# Mutating a nanobody against a Streptomyces DUF6197 protein

The target was a DUF6197 family protein from Streptomyces, possibly a single domain of it.

Target sequence: MTPEEILNSAADIIRRDGWYQGDNDNGDSSRGPVCLMGAIGRACTGNSRASIVDTMGDFEPGWEAAGDAVQRVVATIGTDYVGNWNDRRERTAEDVLLTLKKAAND

Starting nanobody, numbered sequentially like the target: QVQLVESGGGSVQAGGSLRLSCVASGDTSSIDAMGWFRQAPGKEREGVAALITRDGKTYYADSVKGRFTVSLDNAKNTVYLQMNSLKPEDTALYYCAALAVRGSYSSYYNFIIYWGQGTQVTVSA

Predicted starting complex, target first:
Amino acid sequence: MTPEEILNSAADIIRRDGWYQGDNDNGDSSRGPVCLMGAIGRACTGNSRASIVDTMGDFEPGWEAAGDAVQRVVATIGTDYVGNWNDRRERTAEDVLLTLKKAAND
Amino acid sequence: QVQLVESGGGSVQAGGSLRLSCVASGDTSSIDAMGWFRQAPGKEREGVAALITRDGKTYYADSVKGRFTVSLDNAKNTVYLQMNSLKPEDTALYYCAALAVRGSYSSYYNFIIYWGQGTQVTVSA
């Protein structure tokens, strides 16, 4: 998957499964609601809690595309603390979907 | 944000050695891993070596095992790649990468990958 495909898939996942604040997901890593970063993880692996540290050690090709997708989000929102941004009290699912759309077209 | 600046590239004859350096600056808290990748003309970028900062565990591509050593100087926020017994097939643009984990919760990790601009290594026969 390209970074653009990952970001579009993450948006579809939030529309399908719901948006979550406070953690990557609600405890159901394959089907439950997800935060922005959890949506990217599910888009790449099917698991909103997948660890990327182990995949860096394996040099998996999909690791780079996921990292690039996240970097587009960081550029769009102006912070690399994506979870904190997702979890702000005033944040909405629509904000997250717009961010993913902007990052995908960047 | 993290900035990575590579140095130490150059030209060398086969069998020679080079040492690459990569200095991390900016918000370097929570860097969990640093590593080296390379891209030869017409090829995809490939992993070369990585170091996990928490436990010091290292990983190497099979093509460089026994010849390359990755190491870290935490005091300088600098990762090194010692390249010995260089071969023409090691010719590539070498990139430093850092994995920063940015999370608000103990069970919640957001990873960000930062890349340097690369330093050229050329190995002539």

Nothing was assayed; every structure and every effect on binding came from a model's predictions.

## Trial 1: p.Tyr59Gln, p.Tyr108Met, p.Phe111Leu, p.Tyr114Gly

With these four mutations engineered into the binder, the target was predicted to find it a far looser partner. In CDR2, Tyr59 had rested on target Gly57. In CDR3, Tyr108 had covered target Asp23, Cys35 and Gly83, Phe111 had met target Ile52, and Tyr114 had hydrogen-bonded to target Asp80. The variant could not be placed reliably, perhaps because four aromatic rings vanished together. The starting sequence remained the working design.

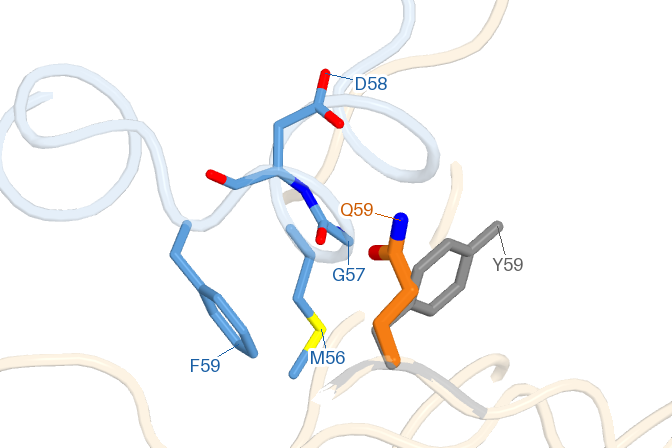
Overlay of p.Tyr59Gln on the earlier pose, with the old side chain gray, the new one orange and target Met56 to Phe59 blue. Throughout, dashed lines are the polar contacts of just the one model drawn; the text goes by what most predictions agree on, which may be fewer bonds.

## Trial 2: p.Met34Asp, p.Ile52Ala, p.Asn110Asp

Per the model, this trio probably impaired recognition of the target. Met34 in CDR1 had grazed target Met56, Ile52 in CDR2 had touched target Val53, and Asn110 in CDR3 had lain against target Met37. No dependable pose emerged. Charges beside methionines and a shortened hydrophobic side chain were plausible liabilities.

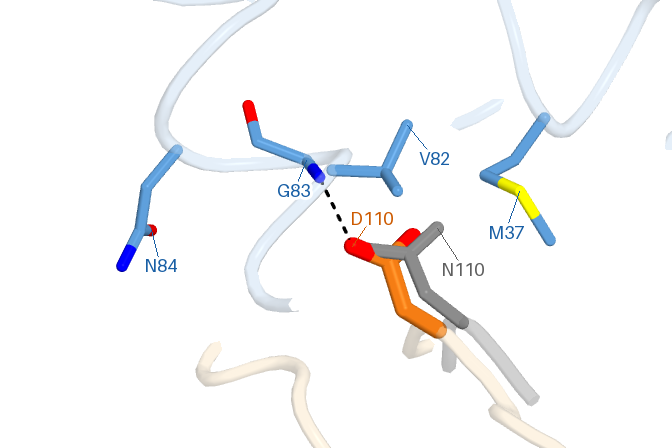
Mutation p.Asn110Asp near target Met37 and Val82 to Asn84.

## Trial 3: p.Arg54Ser, p.Tyr109Phe, p.Ile112Asp

For these mutations, the predicted outcome was a large loss of affinity. Arg54 in CDR2 had lacked a stable contact, while in CDR3 Tyr109 had skimmed target Asn24 and Ile112 had leaned on target Gln71. Aspartate offers little nonpolar surface for such packing, but the uncertain pose left the cause open.

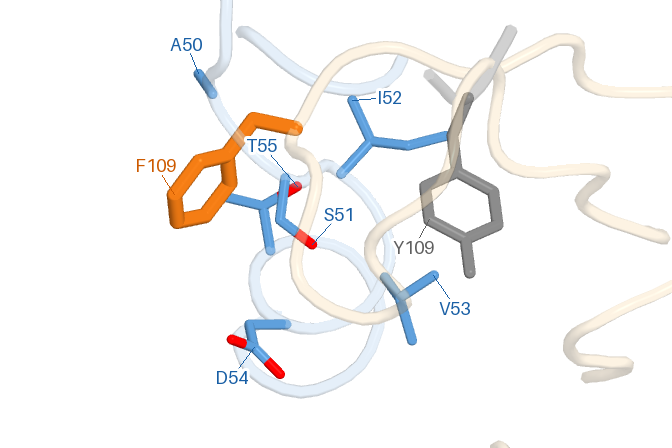
Overlay of p.Tyr109Phe on the earlier pose, near target Ala50 to Thr55.

## Trial 4: p.Ser29Leu, p.Tyr109Phe, p.Ile113Lys

With this combination, the binder's computed affinity for the target fell sharply. Ser29 in CDR1 and Tyr109 had only brushed the target. Ile113 in CDR3, however, had nestled against target Trp63 and Gly67, its backbone hydrogen-bonding to target Gln71. Lysine may have suited that nonpolar helix face poorly, though no trustworthy pose confirmed this.

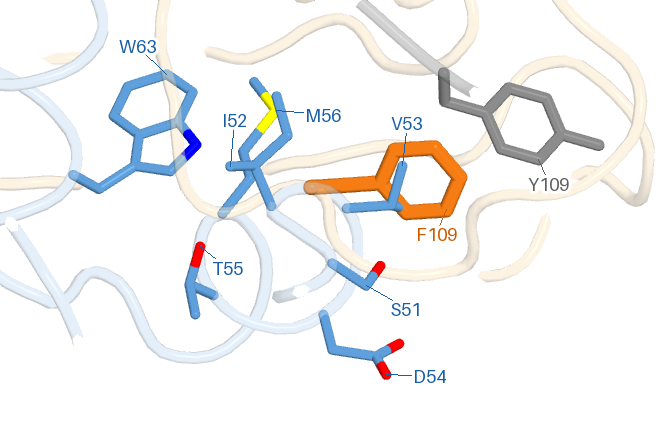
Overlay of p.Tyr109Phe on the earlier pose, near target Ser51 to Met56 and Trp63.

## Trial 5: p.Tyr59Lys, p.Tyr108Asn, p.Tyr114Asn

Once these mutations were built in, the target was expected to find the binder a looser partner. The same three tyrosines as in trial 1 were replaced, and again the pose was unreliable. Polar side chains may have been poor substitutes for the rings at target Gly57 and Cys35, and asparagine too short to reach target Asp80.

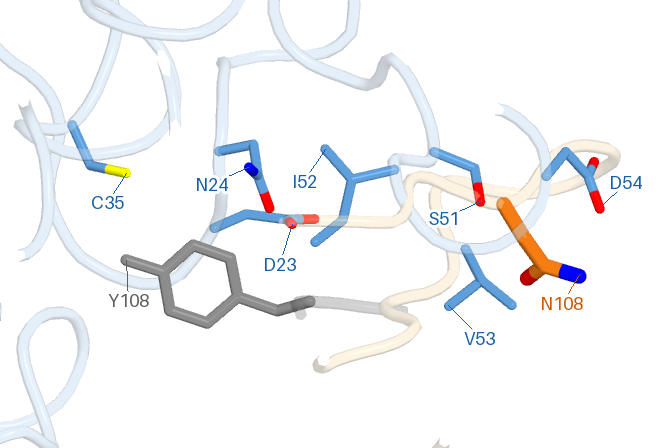
Overlay of p.Tyr108Asn on the earlier pose, near target Asp23, Asn24, Cys35 and Ser51 to Asp54.

## Trial 6: p.Arg102Trp, p.Tyr105Gln, p.Ser107Tyr

According to the model, these CDR3 mutations probably weakened recognition. Arg102 had lain against target Tyr81 and formed a salt bridge with target Asp80, which tryptophan cannot do. Tyr105 had touched target Gly22 and hydrogen-bonded to target Asp87, while Ser107 had been peripheral. Losing those polar links may have mattered, but the variant's placement was unresolved.

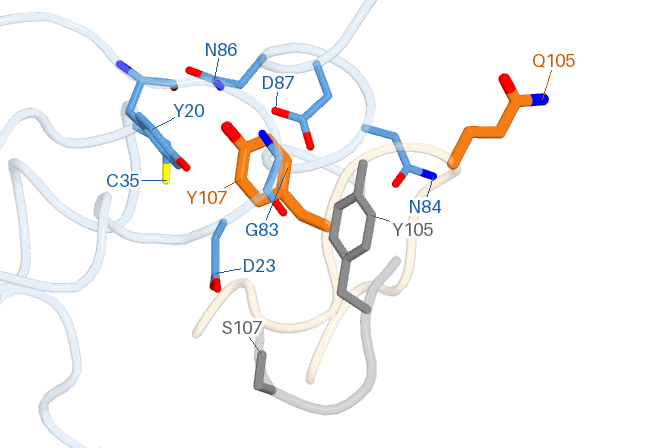
Overlay of p.Ser107Tyr and p.Tyr105Gln on the earlier pose, near target Gly22, Asp23 and Asp87.

## Trial 7: p.Arg54Glu, p.Tyr59Leu, p.Phe111Trp

For this set, the predicted outcome was a gain of affinity. Where Phe111 had met only target Ile52, tryptophan also reached target Met37, Ala66, Gly67 and Val70. Its larger ring plausibly filled this hydrophobic patch better, although no mutation was tested alone. Leu59 kept target Gly57 and added target Phe59, while position 54 still made no lasting contact.

Nearby, Asn110 gained hydrogen bonds to the backbone of target Asp80 and Val82. Framework Arg45 lost its salt bridge to target Glu64, and Leu99 in CDR3 left target Val53. All three mutations entered the working design.

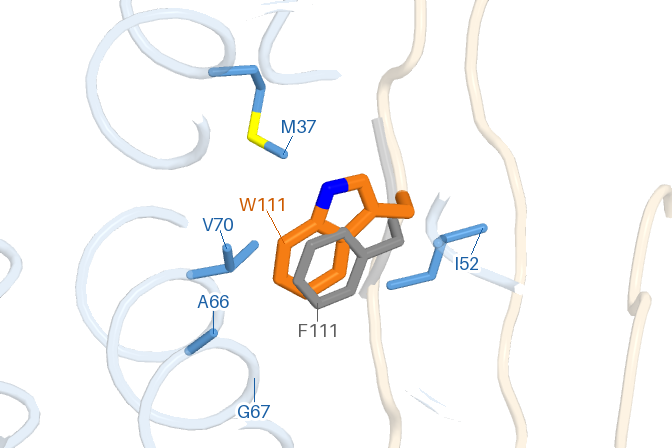
Mutation p.Phe111Trp among target Met37, Ile52, Ala66, Gly67 and Val70.

## Trial 8: p.Tyr109Phe, p.Ile112Asp

With this pair, the modelled affinity dropped steeply. In the working design, Tyr109 lay against target Arg49, with a backbone hydrogen bond to target Asn24, and Ile112 touched target Asp80. No credible pose was found. An aspartate beside target Asp80 would invite repulsion, but the missing tyrosine hydroxyl could also have contributed.

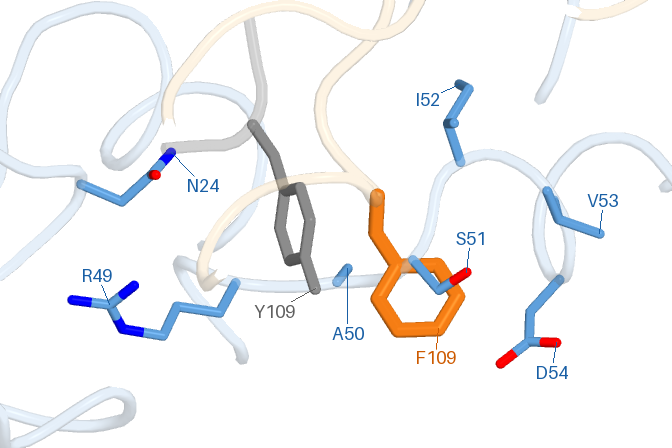
Overlay of p.Tyr109Phe on the earlier pose, near target Asn24 and Arg49 to Asp54.

## Trial 9: p.Leu59Gly, p.Tyr108His

Given these two mutations, the target was predicted to find the binder an essentially unchanged partner. Glycine surrendered most of Leu59's packing. His108 lost target Gly22 and Asn24 but kept tyrosine's other contacts, including a hydrogen bond to target Asp87. The Arg45 salt bridge and Leu99's contact with target Val53 returned, perhaps compensating. Neither mutation was carried forward.

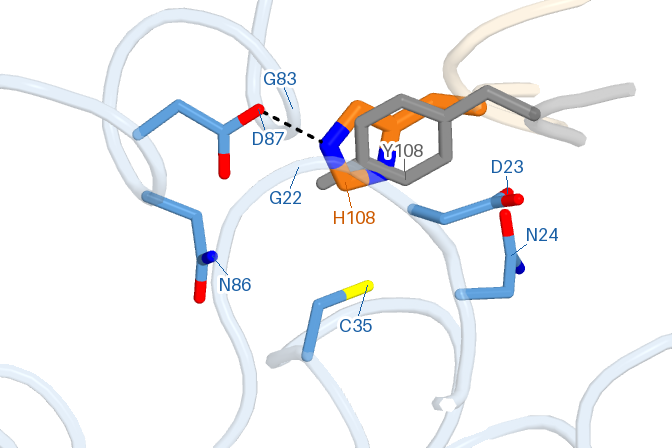
Mutation p.Tyr108His near target Asp23, Cys35, Gly83 and Asp87.

## Trial 10: p.Asp32Phe, p.Ala50Ser

Per the model, this pair probably enhanced recognition. In CDR1, Asp32 had made no consistent contact, whereas phenylalanine settled against target Val53. In CDR2, Ser50 kept alanine's contact with target Phe59 and added a hydrogen bond to the backbone of target Gly57. Leu99 also regained target Val53, and Ile113 reached target Ile52. Better burial of this hydrophobic stretch, the new bond, or both may have helped. Both mutations joined the working design.

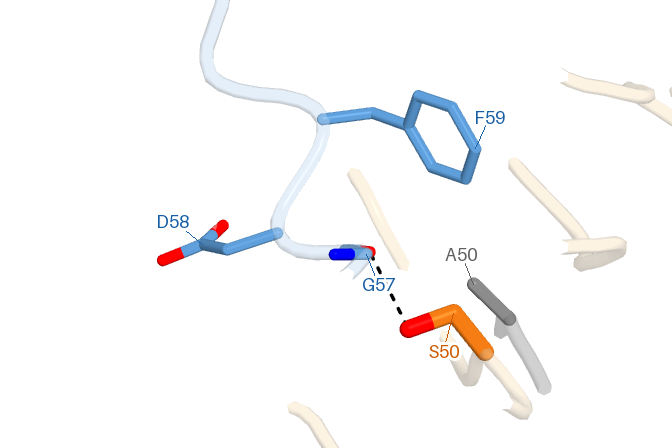
Mutation p.Ala50Ser beside target Gly57, Asp58 and Phe59.

## Trial 11: p.Ser50Ala, p.Tyr108Trp

For these two mutations, the predicted outcome was a large loss of affinity. Reverting to alanine removed the bond to target Gly57. Tyr108, by now lying against target Val53 with a backbone hydrogen bond to target Ser51, gave way to a tryptophan that held no stable contact. Trp111 also lost target Trp63. The bulkier ring may have fitted poorly, but its effect could not be separated from the reversion.

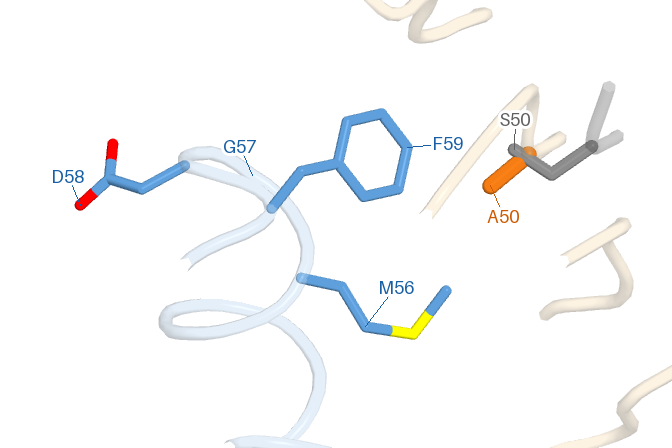
Mutation p.Ser50Ala beside target Met56 to Phe59.

## Trial 12: p.Lys57Arg, p.Ala97Met, p.Ala100Val, p.Ser107Glu

With these four mutations, the binder's predicted affinity rose. Position 57 in CDR2 and the three CDR3 positions made no persistent target contact before or after. Elsewhere, Ile113 gained target Phe59, and framework Gln1 lost a backbone hydrogen bond to target Asp80. The contacts did not explain the gain, and an effect on loop shape was only a possibility. All four were kept in the working design.

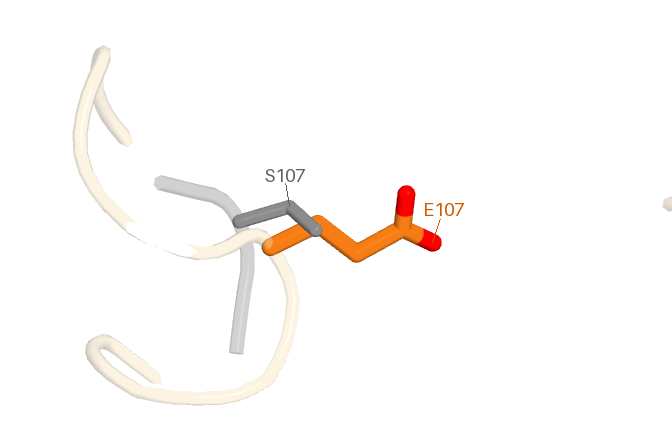
Mutation p.Ser107Glu, with no target residue near enough to draw.

## Trial 13: p.Tyr105Trp, p.Ile112Thr

With this pair engineered in, the target was expected to find the binder a looser partner. Neither residue at position 105 engaged the target steadily. Thr112 retained isoleucine's contacts with target Val70, Gln71 and Asp80, while Ile113 lost target Phe59 and Tyr114 gained packing against target Asp80. These small changes explained little, though threonine may have buried less nonpolar surface.

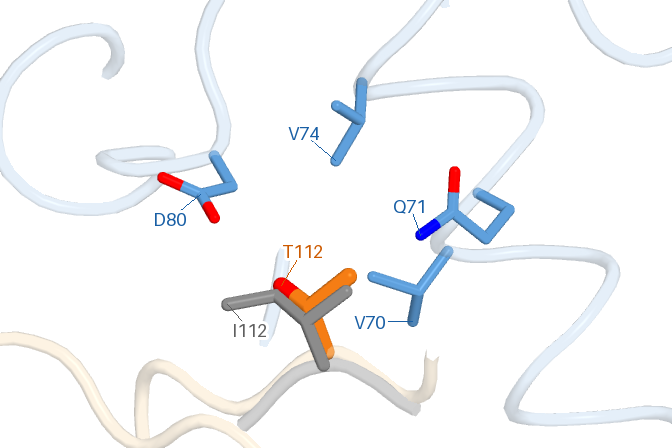
Mutation p.Ile112Thr near target Val70, Gln71, Val74 and Asp80.

## Trial 14: p.Phe32Tyr, p.Trp111Leu

The model suggested that these mutations probably impaired recognition. Tyr32 lost phenylalanine's contact with target Val53. Leu111 merely grazed target Met37, Ser51 and Val53, abandoning tryptophan's reach to target Trp63, Ala66, Gly67 and Val70. The binder shifted, with Leu99 leaving target Ile52 and Tyr108 losing both its contacts. Leucine was probably too small for this patch, though the added hydroxyl at position 32 may have shared responsibility.

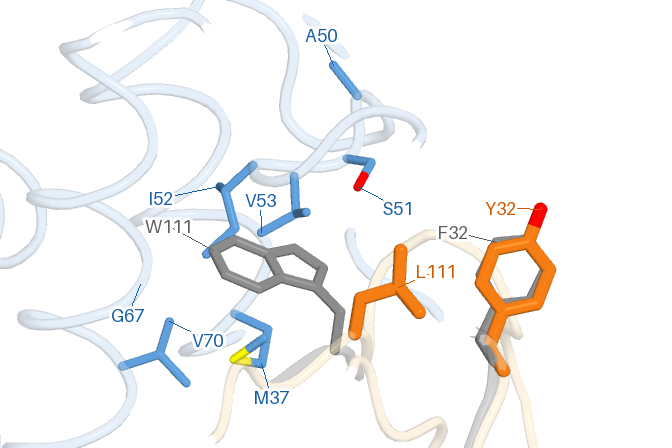
Mutations p.Trp111Leu and p.Phe32Tyr near target Met37, Ile52, Val53 and Val70.

## Trial 15: p.Arg102Leu, p.Tyr109Ser

For this combination, the predicted outcome was a severe loss of affinity. Leu102 still lay against target Asp80 and Tyr81 but could not form arginine's salt bridge. Ser109 made only glancing contacts where tyrosine had covered target Asn24 and Gly83. Asp27 in CDR1 also lost its hydrogen bond to target Tyr81. The missing charge, the missing ring, or both likely mattered.

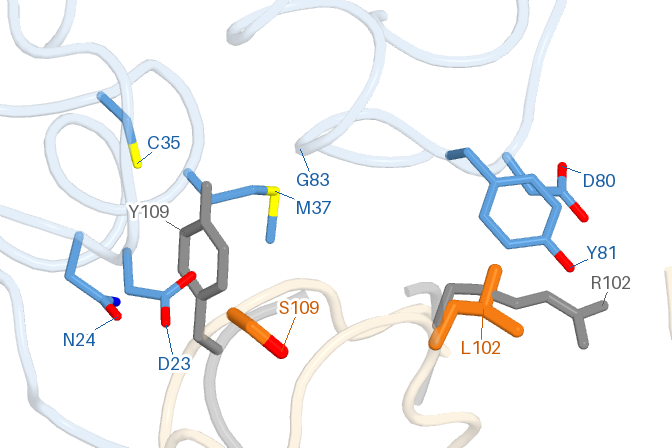
Mutations p.Tyr109Ser and p.Arg102Leu near target Asn24, Asp80, Tyr81 and Gly83.

## Trial 16: p.Arg102Ser, p.Tyr105Trp, p.Tyr108His, p.Trp111Tyr

With these CDR3 mutations, the computed affinity fell a long way. The binder could not be positioned with confidence. Serine ruled out the salt bridge to target Asp80, and tyrosine offered less surface than Trp111 to the hydrophobic patch. His108 had been tolerated in trial 9, but that position had since changed neighbours, so it could not be assumed harmless.

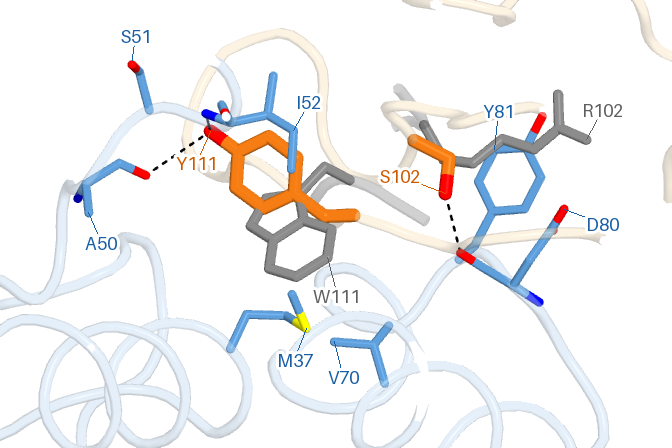
Mutations p.Trp111Tyr and p.Arg102Ser near target Met37, Ile52, Val70, Asp80 and Tyr81.

## Trial 17: p.Val101Ser, p.Tyr109Asp, p.Ile112Met, p.Ile113Ala

When the binder carried these mutations, the target was predicted to find it a much looser partner. Ala113 kept the backbone hydrogen bond to target Gln71 but lost isoleucine's packing against target Ile52, Phe59 and Gly67. Asp109 scarcely reached the target, Met112 lost target Gln71, and Ser101 gave up a faint contact with target Val53. The binder moved and Tyr108 lost its contacts, suggesting that CDR3 side-chain packing had helped hold the pose.

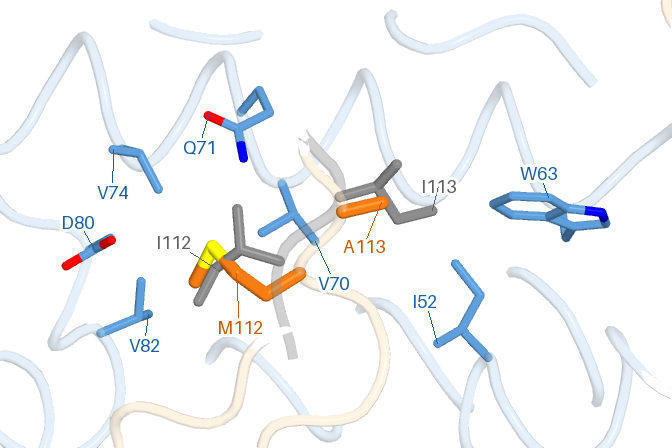
Mutations p.Ile113Ala and p.Ile112Met near target Ile52, Trp63, Val70, Gln71 and Asp80.

## Trial 18: p.Ser29Pro, p.Arg102Lys, p.Tyr108Arg, p.Asn110Leu

Per the model, this set probably impaired recognition greatly. Asn110 had hydrogen-bonded to the backbone of target Asp80, Val82 and Gly83, which a leucine side chain cannot do. Lys102 preserved the charge, but Arg108 put a new one where tyrosine had met target Val53, and proline may have constrained CDR1. Without a reliable pose, these explanations stayed tentative.

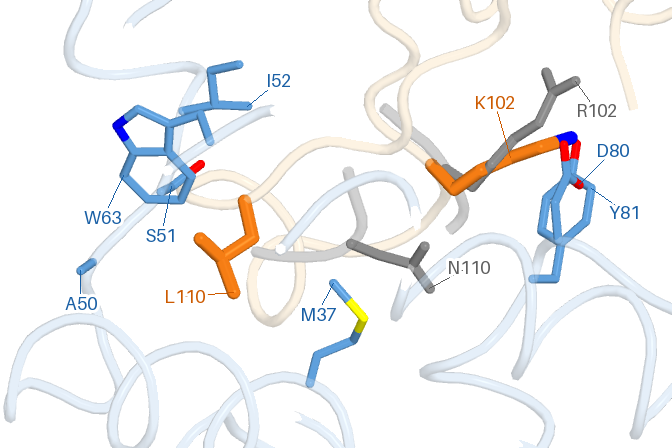
Overlay of p.Asn110Leu and p.Arg102Lys on the earlier pose, near target Met37, Asp80 and Tyr81.

## Trial 19: p.Ser50Ala, p.Leu99Ala, p.Tyr109Phe, p.Ile112Asp

For these four mutations, the predicted outcome was a large loss of affinity. Ser50 by then only skimmed target Gly57, but Leu99 had covered target Ile52 and Val53, a span probably beyond alanine. The other two mutations repeated the pair from trial 8, again with no convincing pose, so that pair alone might have accounted for the loss.

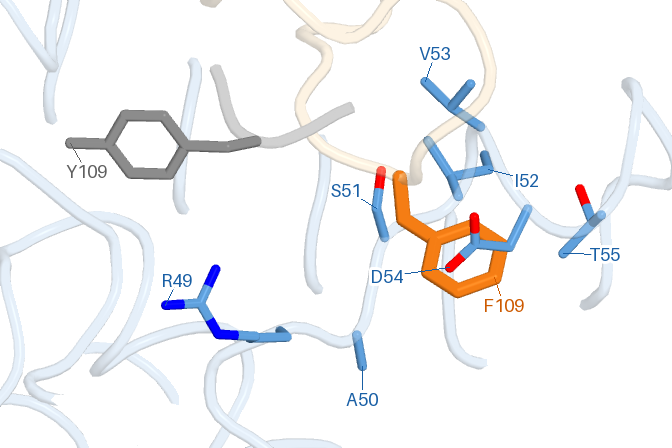
Overlay of p.Tyr109Phe on the earlier pose, near target Arg49 to Thr55.

## The resulting design

The best design overall came from trial 12. It was predicted to bind far better than the starting nanobody, with a confidently modelled interface. It carried p.Asp32Phe, p.Ala50Ser, p.Arg54Glu, p.Lys57Arg, p.Tyr59Leu, p.Ala97Met, p.Ala100Val, p.Ser107Glu and p.Phe111Trp.

Final sequence: QVQLVESGGGSVQAGGSLRLSCVASGDTSSIFAMGWFRQAPGKEREGVASLITEDGRTLYADSVKGRFTVSLDNAKNTVYLQMNSLKPEDTALYYCMALVVRGSYSEYYNWIIYWGQGTQVTVSA

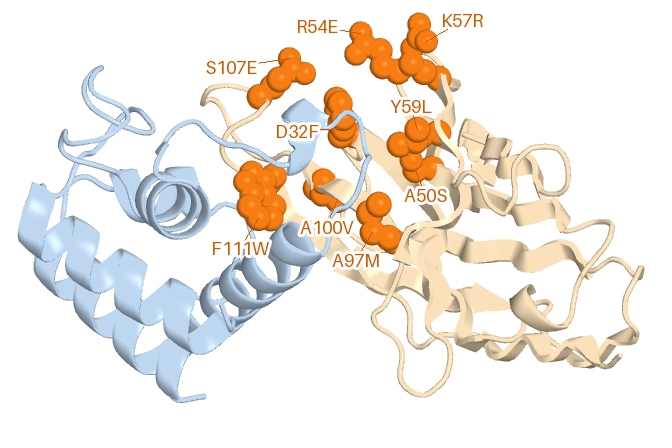
The whole final complex, with the target pale blue, the binder pale orange and side chains that differ from the start as orange spheres.

## What this target wants from a binder

Because mutations always came in groups, the preferences at single positions were inferred. The predictions favored hydrophobic coverage of the target's helices, mostly by CDR3. Binder Trp111 supplied a large ring spanning target Met37, Ile52, Trp63 and Val70, flanked by branched nonpolar side chains at Ile112 and Ile113. Binder Leu99 and Phe32 covered target Val53, and tyrosines at 108 and 109 extended the contact to target Ser51, Asn24 and Gly83.

At the target loop around Asp80, the predictions favored polar partners on the binder: Arg102 for a salt bridge, Asn110 for hydrogen bonds to the target backbone, and Tyr114 for a hydrogen bond to the aspartate. Framework Arg45 paired with target Glu64. Binder position 59 seemed more forgiving, and the contribution of Ser50 remained uncertain.

The predictions disfavored combinations that shrank binder residues 99, 111 or 113, put a charge at 112 or 113, or replaced Arg102, Tyr109 or Asn110.